An aspartate on a loop of the target, a helicase from Frankiaceae, stood out in this binding site: arginines from both helices of a 74-residue minibinder converged on it.

Target sequence: MNNEPQIAAADRARRRERLEHSVQQLSDAQVQADEDEFRLGLAALREFSHNHGHTRVPDGQLDPSGFPLATWVAGQRVAHLEDRLPPARRSALERIPGWQWEPATQR

Starting binder: MERLLILLRILFPLFRQIWRYARRFARAFAYRNRRGGNRDDDPDRRRRRRRSFRSFIRWHLRRAIRRYILIILA

A model of the two together, with the target as the first chain:
């Protein structure tokens, strides 16, 4: 009638399963965070374009929301240059007024 | 021994995230060097670049650590 070893083994198995589930959830959340980042960057860039008439974001200029827009934009251009940018993201950026894949290096 | 392996399984996703963000920044930095043809001797340019790096790292690490805490440690 004493099932203490079996109960302890079942508890360890449940904790291990919860851990594996949490690790999987983190992986899924990272995928969602990547999509959220793009959406946030696109919105910030759209606002920048509206306010400035171009998309040449200066290094070190802080977005009002704190989003790292300058580095993010450079990353999108690099991804496109390396053929790593998904077509949907490419199209979304091209719809932003004043967008240039190869802007002048000044400003 | 098993606790150590569990700890590594918990920490690996965080290190992977940090590595991903560092690689993204390095690529953007190399791209700007290629386009500018500039040497990195302009003090104002170095200050702006450090500010951009700090902003990028702070934004992404804070959010990554928050996700890690909420999902793994909560």
């Amino acid at each position: 009638m004493n099932n203490e070893p079996q109960i302890a083994a079942a508890d360890r198995a449940r904790r291990r399963e919860r851990l594996e589930h949490s690790v999987q959830q983190l992986s899924d959340a990272q995928v969602q965070a990547d999509e959220d980042e793009f959406r946030l960057g696109l919105a910030a860039l759209r606002e920048f374009s509206h306010n400035h008439g171009h998309t040449r974001v200066p290094d070190g200029q802080l977005d009002p929301s704190g989003f790292p827009l300058a580095t993010w934009v450079a990353g999108q251009r690099v991804a496109h240059l390396e053929d790593r940018l998904p077509p949907a993201r490419r199209s979304a950026l091209e719809r932003i007024p004043g967008w240039q894949w190869e802007p002048a290096t000044q400003r | 021994m098993e606790r150590l392996l569990i700890l590594l399984r918990i920490l690996f996703p965080l290190f992977r995230q940090i590595w991903r963000y560092a690689r993204r920044f390095a690529r953007a930095f190399a791209y700007r060097n290629r386009r500018g043809g500039n040497r990195d001797d302009d003090p104002d340019r170095r200050r702006r670049r450090r500010r951009s790096f700090r902003s990028f790292i702070r934004w992404h690490l804070r959010r990554a650590i928050r996700r890690y805490i909420l999902i793994i440690l909560a």

That aspartate was Asp59. A long target helix also offered Glu20, Asp34 and Glu37 to binder arginines, and Val23 and Leu26 for hydrophobic packing. All structures and changes in binding described here were computed, not measured. Each variant was made from the template, the best binder up to that point, and every substitution was in the binder.

The first variant combined Ile6Leu, Arg35Lys and Ser55Phe. Arg35 had hydrogen-bonded to the backbone of target Pro103, while the other two only grazed the target. Predicted recognition was poorer. Phe55 reached target Leu62, but Lys35 lost the hydrogen bond and binder Arg9 lost its salt bridge to target Glu20, losses that may have outweighed the new packing.

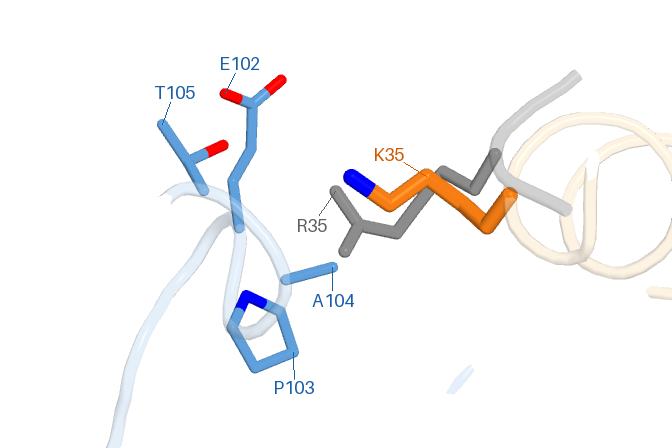
Arg35Lys is shown with the old side chain in gray, the new in orange, and target Glu102 to Thr105 in blue. Each close-up shows one of several predicted models, with close polar atoms joined by dashes; the text goes by what most predictions agree on, which may be fewer bonds.

Gln17Met, Ala28Glu and Ser52Gln replaced residues touching target Gln30, Ala74 and Gly60, respectively. If these were made, binding would probably be severely compromised. The binder could not be placed reliably. Lost hydrogen bonds at positions 17 and 52, or a carboxylate crowded into alanine's place, could have been responsible.

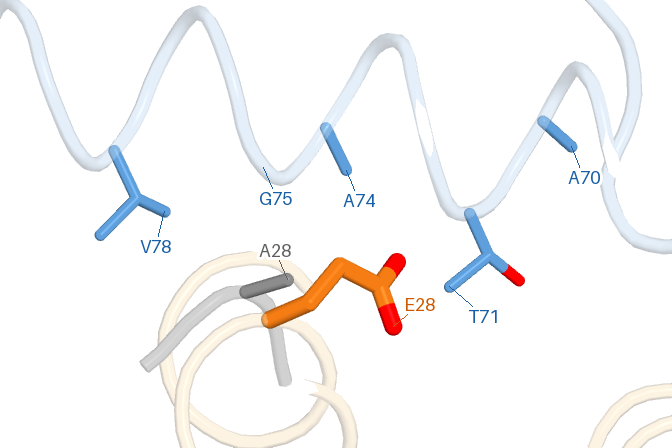
Ala28Glu is shown with target Thr71, Ala74 and Gly75.

Ile10Val, Pro13Val and Arg67Ala came next. Ile10 had brushed target Leu19, Pro13 had rested on Leu26, and Arg67 had lain across Ala29 and Ala33. The substitutions sharply reduced predicted affinity. No dependable complex emerged, though removing a proline may have reshaped the first helix, and alanine lacks arginine's reach.

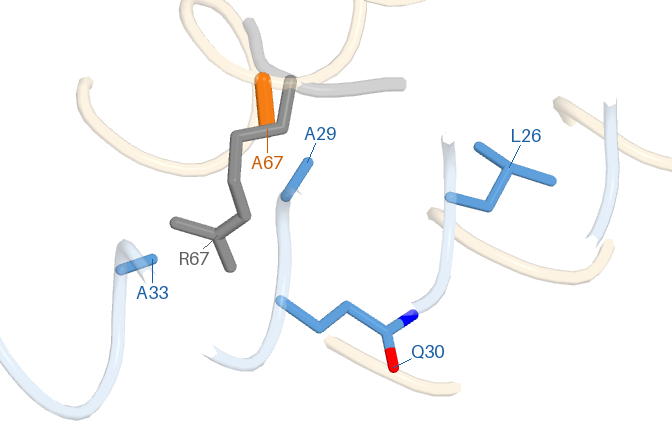
Arg67Ala is shown with target Ala29 and Ala33.

Ile10Leu, Gly36Ala and Arg51Lys altered the light contact with target Leu19, a position without a partner, and a hydrogen bond to the backbone of target Gly60. Here modelled binding held steady, and the template was kept. Leu10 settled against Leu19, Ala36 stayed free and Lys51 let go, so small gains and losses may have cancelled.

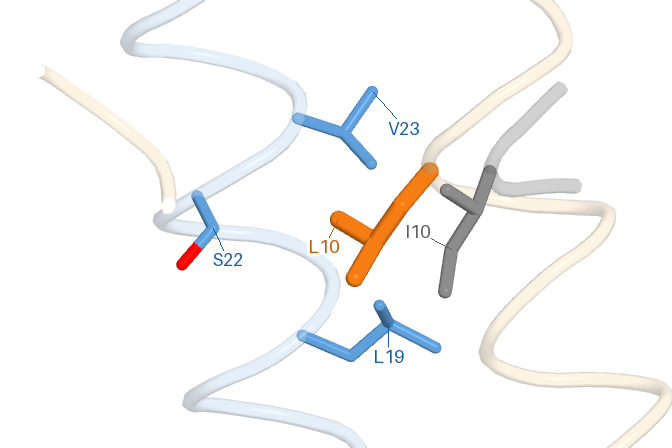
Ile10Leu is shown with target Leu19, Ser22 and Val23.

Arg34Pro, Arg35Lys and Arg67His removed arginines that had, respectively, grazed target Leu81, bonded to Pro103 and covered Ala29 and Ala33. Afterwards the binder was expected to hold on more loosely than the template. None of the new residues kept a steady contact, and proline, lacking a backbone NH, may also have disturbed the end of the first helix.

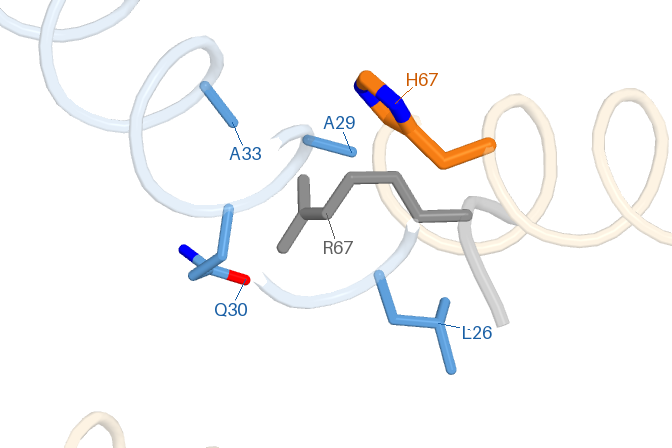
Arg67His is shown with target Ala29, Gln30 and Ala33.

Tyr21Lys changed a residue with no steady partner, and Phe56Leu a ring lying against target Pro68 and Thr71. The short version: much worse predicted binding. No reliable arrangement was found. Either aromatic ring might have supported the binder's own fold or its fit to the target.

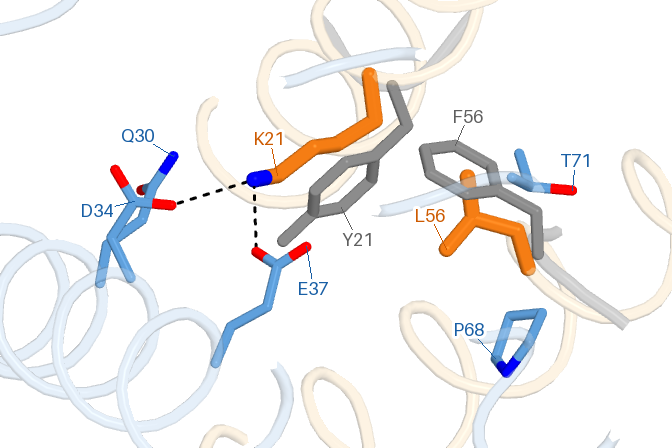
Phe56Leu and Tyr21Lys are shown with target Asp34, Glu37, Pro68 and Thr71.

Arg9Lys, Phe56Gln and Ile72Met altered the bridge to target Glu20, that same ring, and a contact with target Ser22, Val23 and Leu26. Computed recognition was far poorer. Met72 and Gln56 kept their predecessors' partners, and Gln56 even hydrogen-bonded to target Thr71, but Lys9 lost the bridge. Positive charge alone was apparently not enough to maintain it.

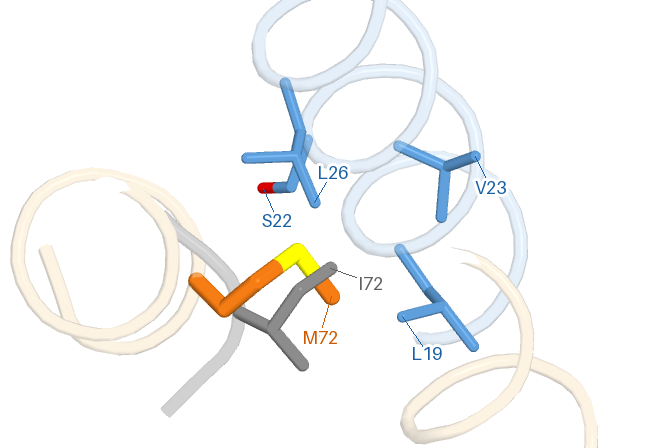
Ile72Met is shown with target Ser22, Val23 and Leu26.

Next were Arg20Lys, Arg27Val and Tyr68Phe. Arg20 had paired with target Asp34, Arg27 had sat near the like-charged target Arg84, and Tyr68 had skimmed target Leu26. With these changes, binding would be expected to suffer badly. The complex could not be modelled with confidence; any relief of repulsion was perhaps outweighed by losing an arginine's grip.

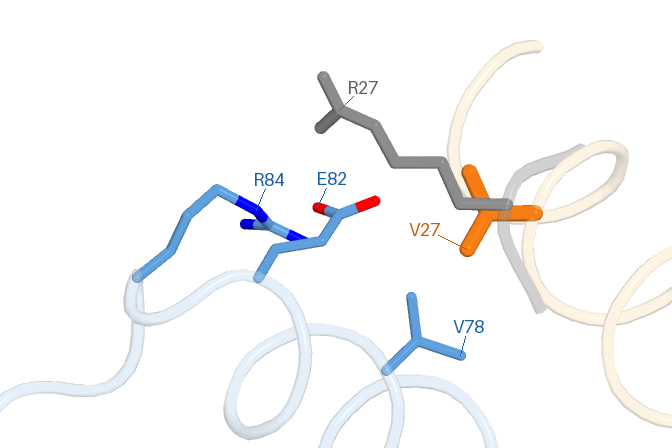
Arg27Val is shown with target Val78, Glu82 and Arg84.

Ala28Ile and Gly36Tyr enlarged two small residues, the first resting on target Ala74 and the second without a partner. The pair enhanced predicted affinity, and this variant became the template. Ile28 packed against target Thr71 and Gly75, Tyr36 reached target Thr105, and binder Ser52 moved its hydrogen bonding from Gly60 to Thr71. The larger side chains plausibly filled unused space, though their contributions could not be separated.

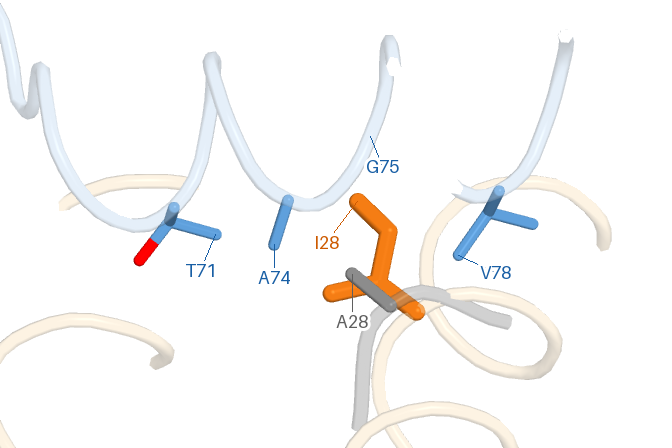
Ala28Ile is shown with target Thr71, Ala74 and Gly75.

Arg27Leu, Phe53Tyr and Phe56Ile were made on this new template, where Arg27 bridged to target Glu82, Phe53 brushed target Thr71, and Phe56 met target Pro68, Thr71 and Trp72. Here predicted binding fell steeply, leaving no trustworthy structure. Losing the salt bridge or altering the second helix's aromatic packing could have explained it.

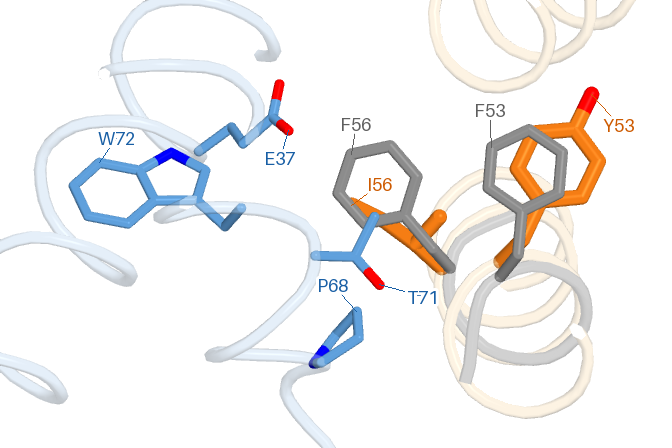
Phe56Ile and Phe53Tyr are shown with target Pro68, Thr71 and Trp72.

Ile10Leu returned alongside Arg35Asn and Ile71Tyr. The old residues had, in turn, grazed target Leu19, bonded to Pro103, and covered Ser22, Gln25 and Leu26. The binder was predicted to hold on about as tightly as the template, which stayed. Leu10 again engaged Leu19, Tyr71 traded target Ser22 for Ala29, and Asn35 found no partner. The Pro103 bond thus seemed dispensable, or at least replaceable by packing elsewhere.

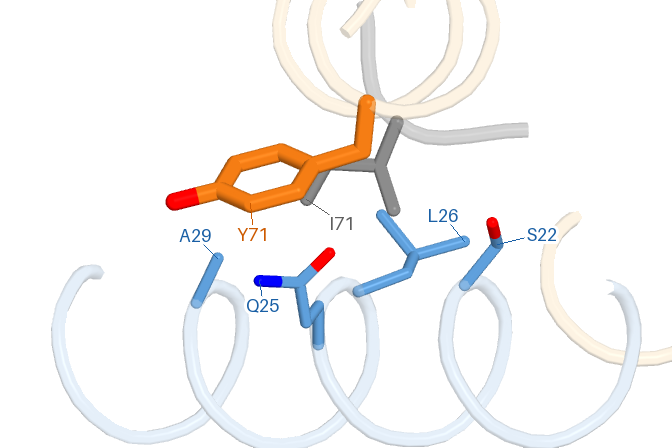
Ile71Tyr is shown with target Gln25, Leu26 and Ala29.

Arg23Gln and Arg24Trp replaced one arginine without a steady contact and another paired with target Glu37. In this variant, modelled recognition was much poorer. Trp24 lay against target Thr71, Trp72 and Gly75, while binder Ile28 shifted from Thr71 to Ala74. Added bulk apparently could not make up for a lost salt bridge.

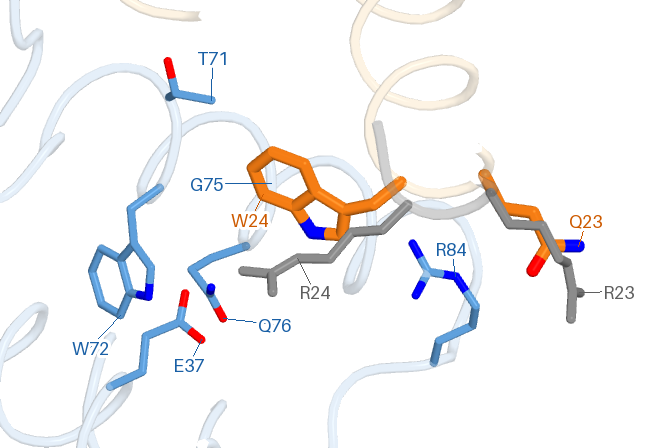
Arg24Trp and Arg23Gln are shown with target Glu37, Thr71, Trp72 and Gly75.

Gln17Glu, Arg49Phe and Ser52Asp changed residues touching target Gln30, Asp59 and Thr71, respectively. If these were made, binding would be expected to improve, and all three were carried into the template. Glu17 stayed on Gln30, Phe49 had no steady partner, and Asp52 packed against Thr71 and bonded to the target's Gly60 backbone, despite the nearby charge of Asp59. Binder Arg32 and Tyr36 gained contacts with Asp59, while Phe56 lost its target packing. A better seating of this loop may have been the reason, but no single substitution could be credited.

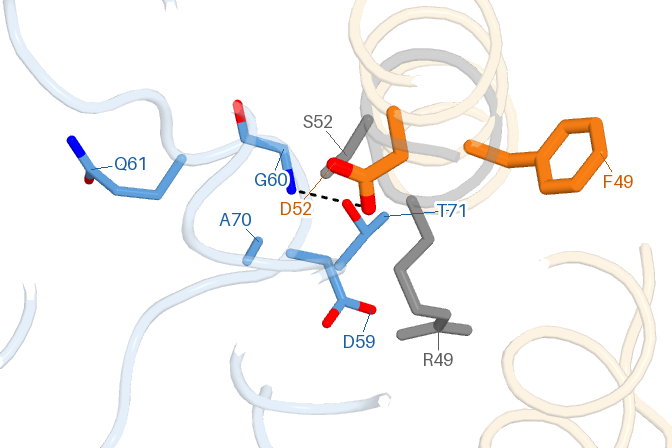
Ser52Asp and Arg49Phe are shown with target Asp59, Gly60 and Thr71.

Leu14Ala and Arg66Lys involved no steady target contacts. In short, predicted binding was far worse. Neither new residue engaged the target, so direct contacts did not explain the result. Leu14 may have braced the binder's helices against each other.

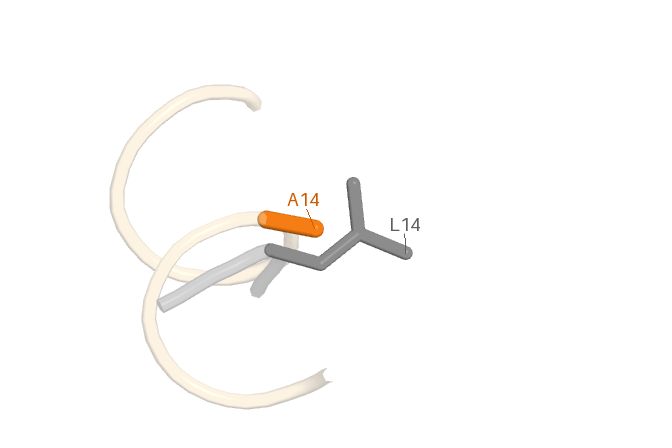
Leu14Ala is shown, with no target residue near enough to draw.

Arg9Leu was paired with Ala30Arg. Arg9 had lain along target Leu19 and Val23 while bridging to Glu20; Ala30 had no partner. The substitutions reduced computed affinity. Leu9 only skimmed Leu19 and Arg30 made no steady contact, suggesting that position 9 benefited from both length and a charged tip.

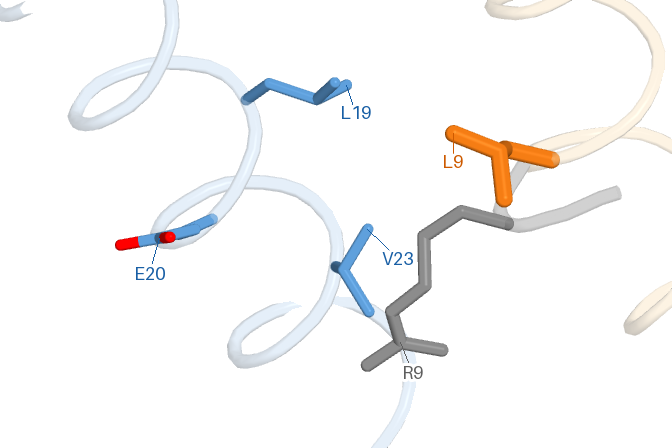
Arg9Leu is shown with target Leu19, Glu20 and Val23.

Glu2Asp, Arg32Gln and Arg35Gln altered salt bridges to target Arg16 and Asp59 and the hydrogen bond to Pro103. Here the changes lowered predicted binding. All three interactions disappeared, with Gln32 merely brushing target Ala74. The shorter side chains probably fell out of reach, and glutamine offered no charge to Asp59.

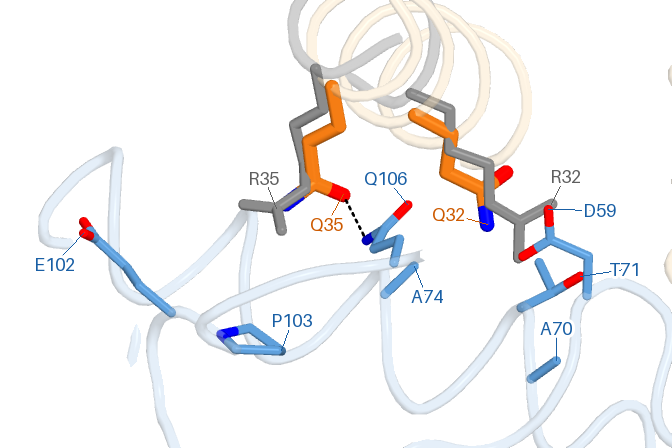
Arg32Gln and Arg35Gln are shown with target Asp59, Ala74 and Pro103.

Ile6Leu, Pro13Phe and Phe15Ala followed. Of the old residues only Pro13 had touched the target, lightly, at Val23, Leu26 and Gln30. The modelled binder held on far more loosely than the template. Phe13 packed against Val23 and Leu26, but binder Arg9 lost its bridge to target Glu20. The new ring may have shifted the helix, or removing Phe15 may have weakened the fold.

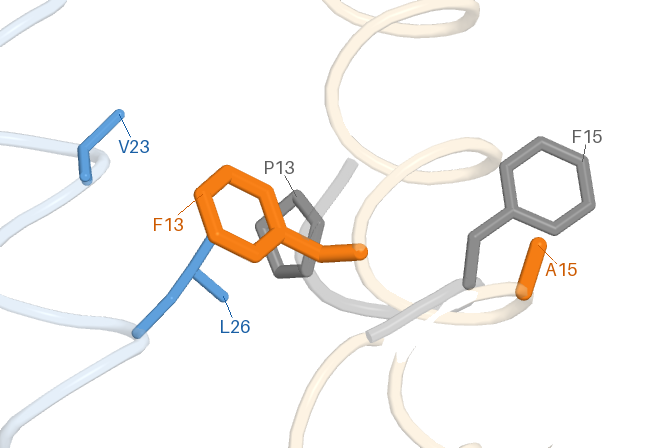
Pro13Phe and Phe15Ala are shown with target Val23 and Leu26, the old binder laid onto the new pose.

Pro13Phe was also combined with His60Lys, which replaced a ring resting against target Glu37. The short version: binding was expected to be much worse. No credible placement remained to inspect. Every replacement of Pro13 had accompanied a large predicted loss, hinting that proline shaped the helix usefully, although it was never changed alone.

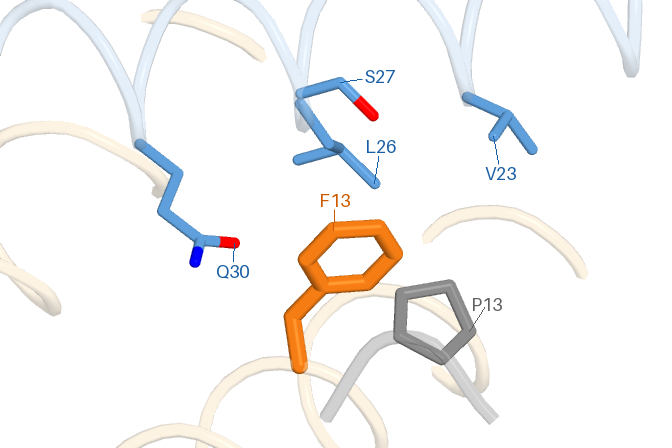
Pro13Phe is shown with target Val23, Leu26 and Gln30.

The best design overall carried Gln17Glu, Ala28Ile, Gly36Tyr, Arg49Phe and Ser52Asp. Its interface was modelled with confidence, and its predicted binding was far better than that of the starting binder.

Final binder: MERLLILLRILFPLFREIWRYARRFARIFAYRNRRYGNRDDDPDRRRRFRRDFRSFIRWHLRRAIRRYILIILA

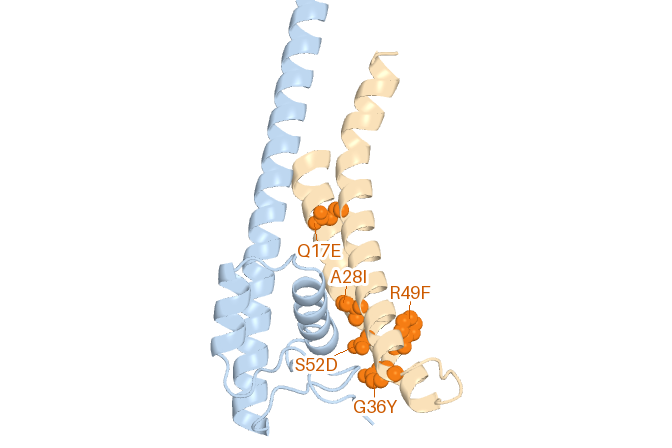
The final complex is shown with the target in pale blue, the binder in pale orange, and side chains that differ from the start as orange spheres.

For this target, the predictions favored long charged side chains along the binder's first helix: arginines at 9, 20, 24, 27 and 32 facing target Glu20, Asp34, Glu37, Glu82 and Asp59, and glutamate at 2 facing target Arg16. On the second helix, Trp59 covered target Gly66 to Pro68, His60 met target Glu37, Arg67 lay across target Ala29 and Ala33, and hydrophobic residues at 71 and 72 gathered around target Leu26. The predicted gains came in groups and changed contacts mainly around target Asp59 and Thr71: isoleucine at 28 with tyrosine at 36, then aspartate at 52 with glutamate at 17 and phenylalanine at 49.

The predictions disfavored variants that swapped the salt-bridging arginines for lysine or neutral residues, shortened Arg67, put an acid at 28, or replaced Pro13, Leu14 or Phe56, even though those three contributed little direct contact in the best design. Since every variant held several substitutions, these preferences were firmer for the combinations than for any one residue.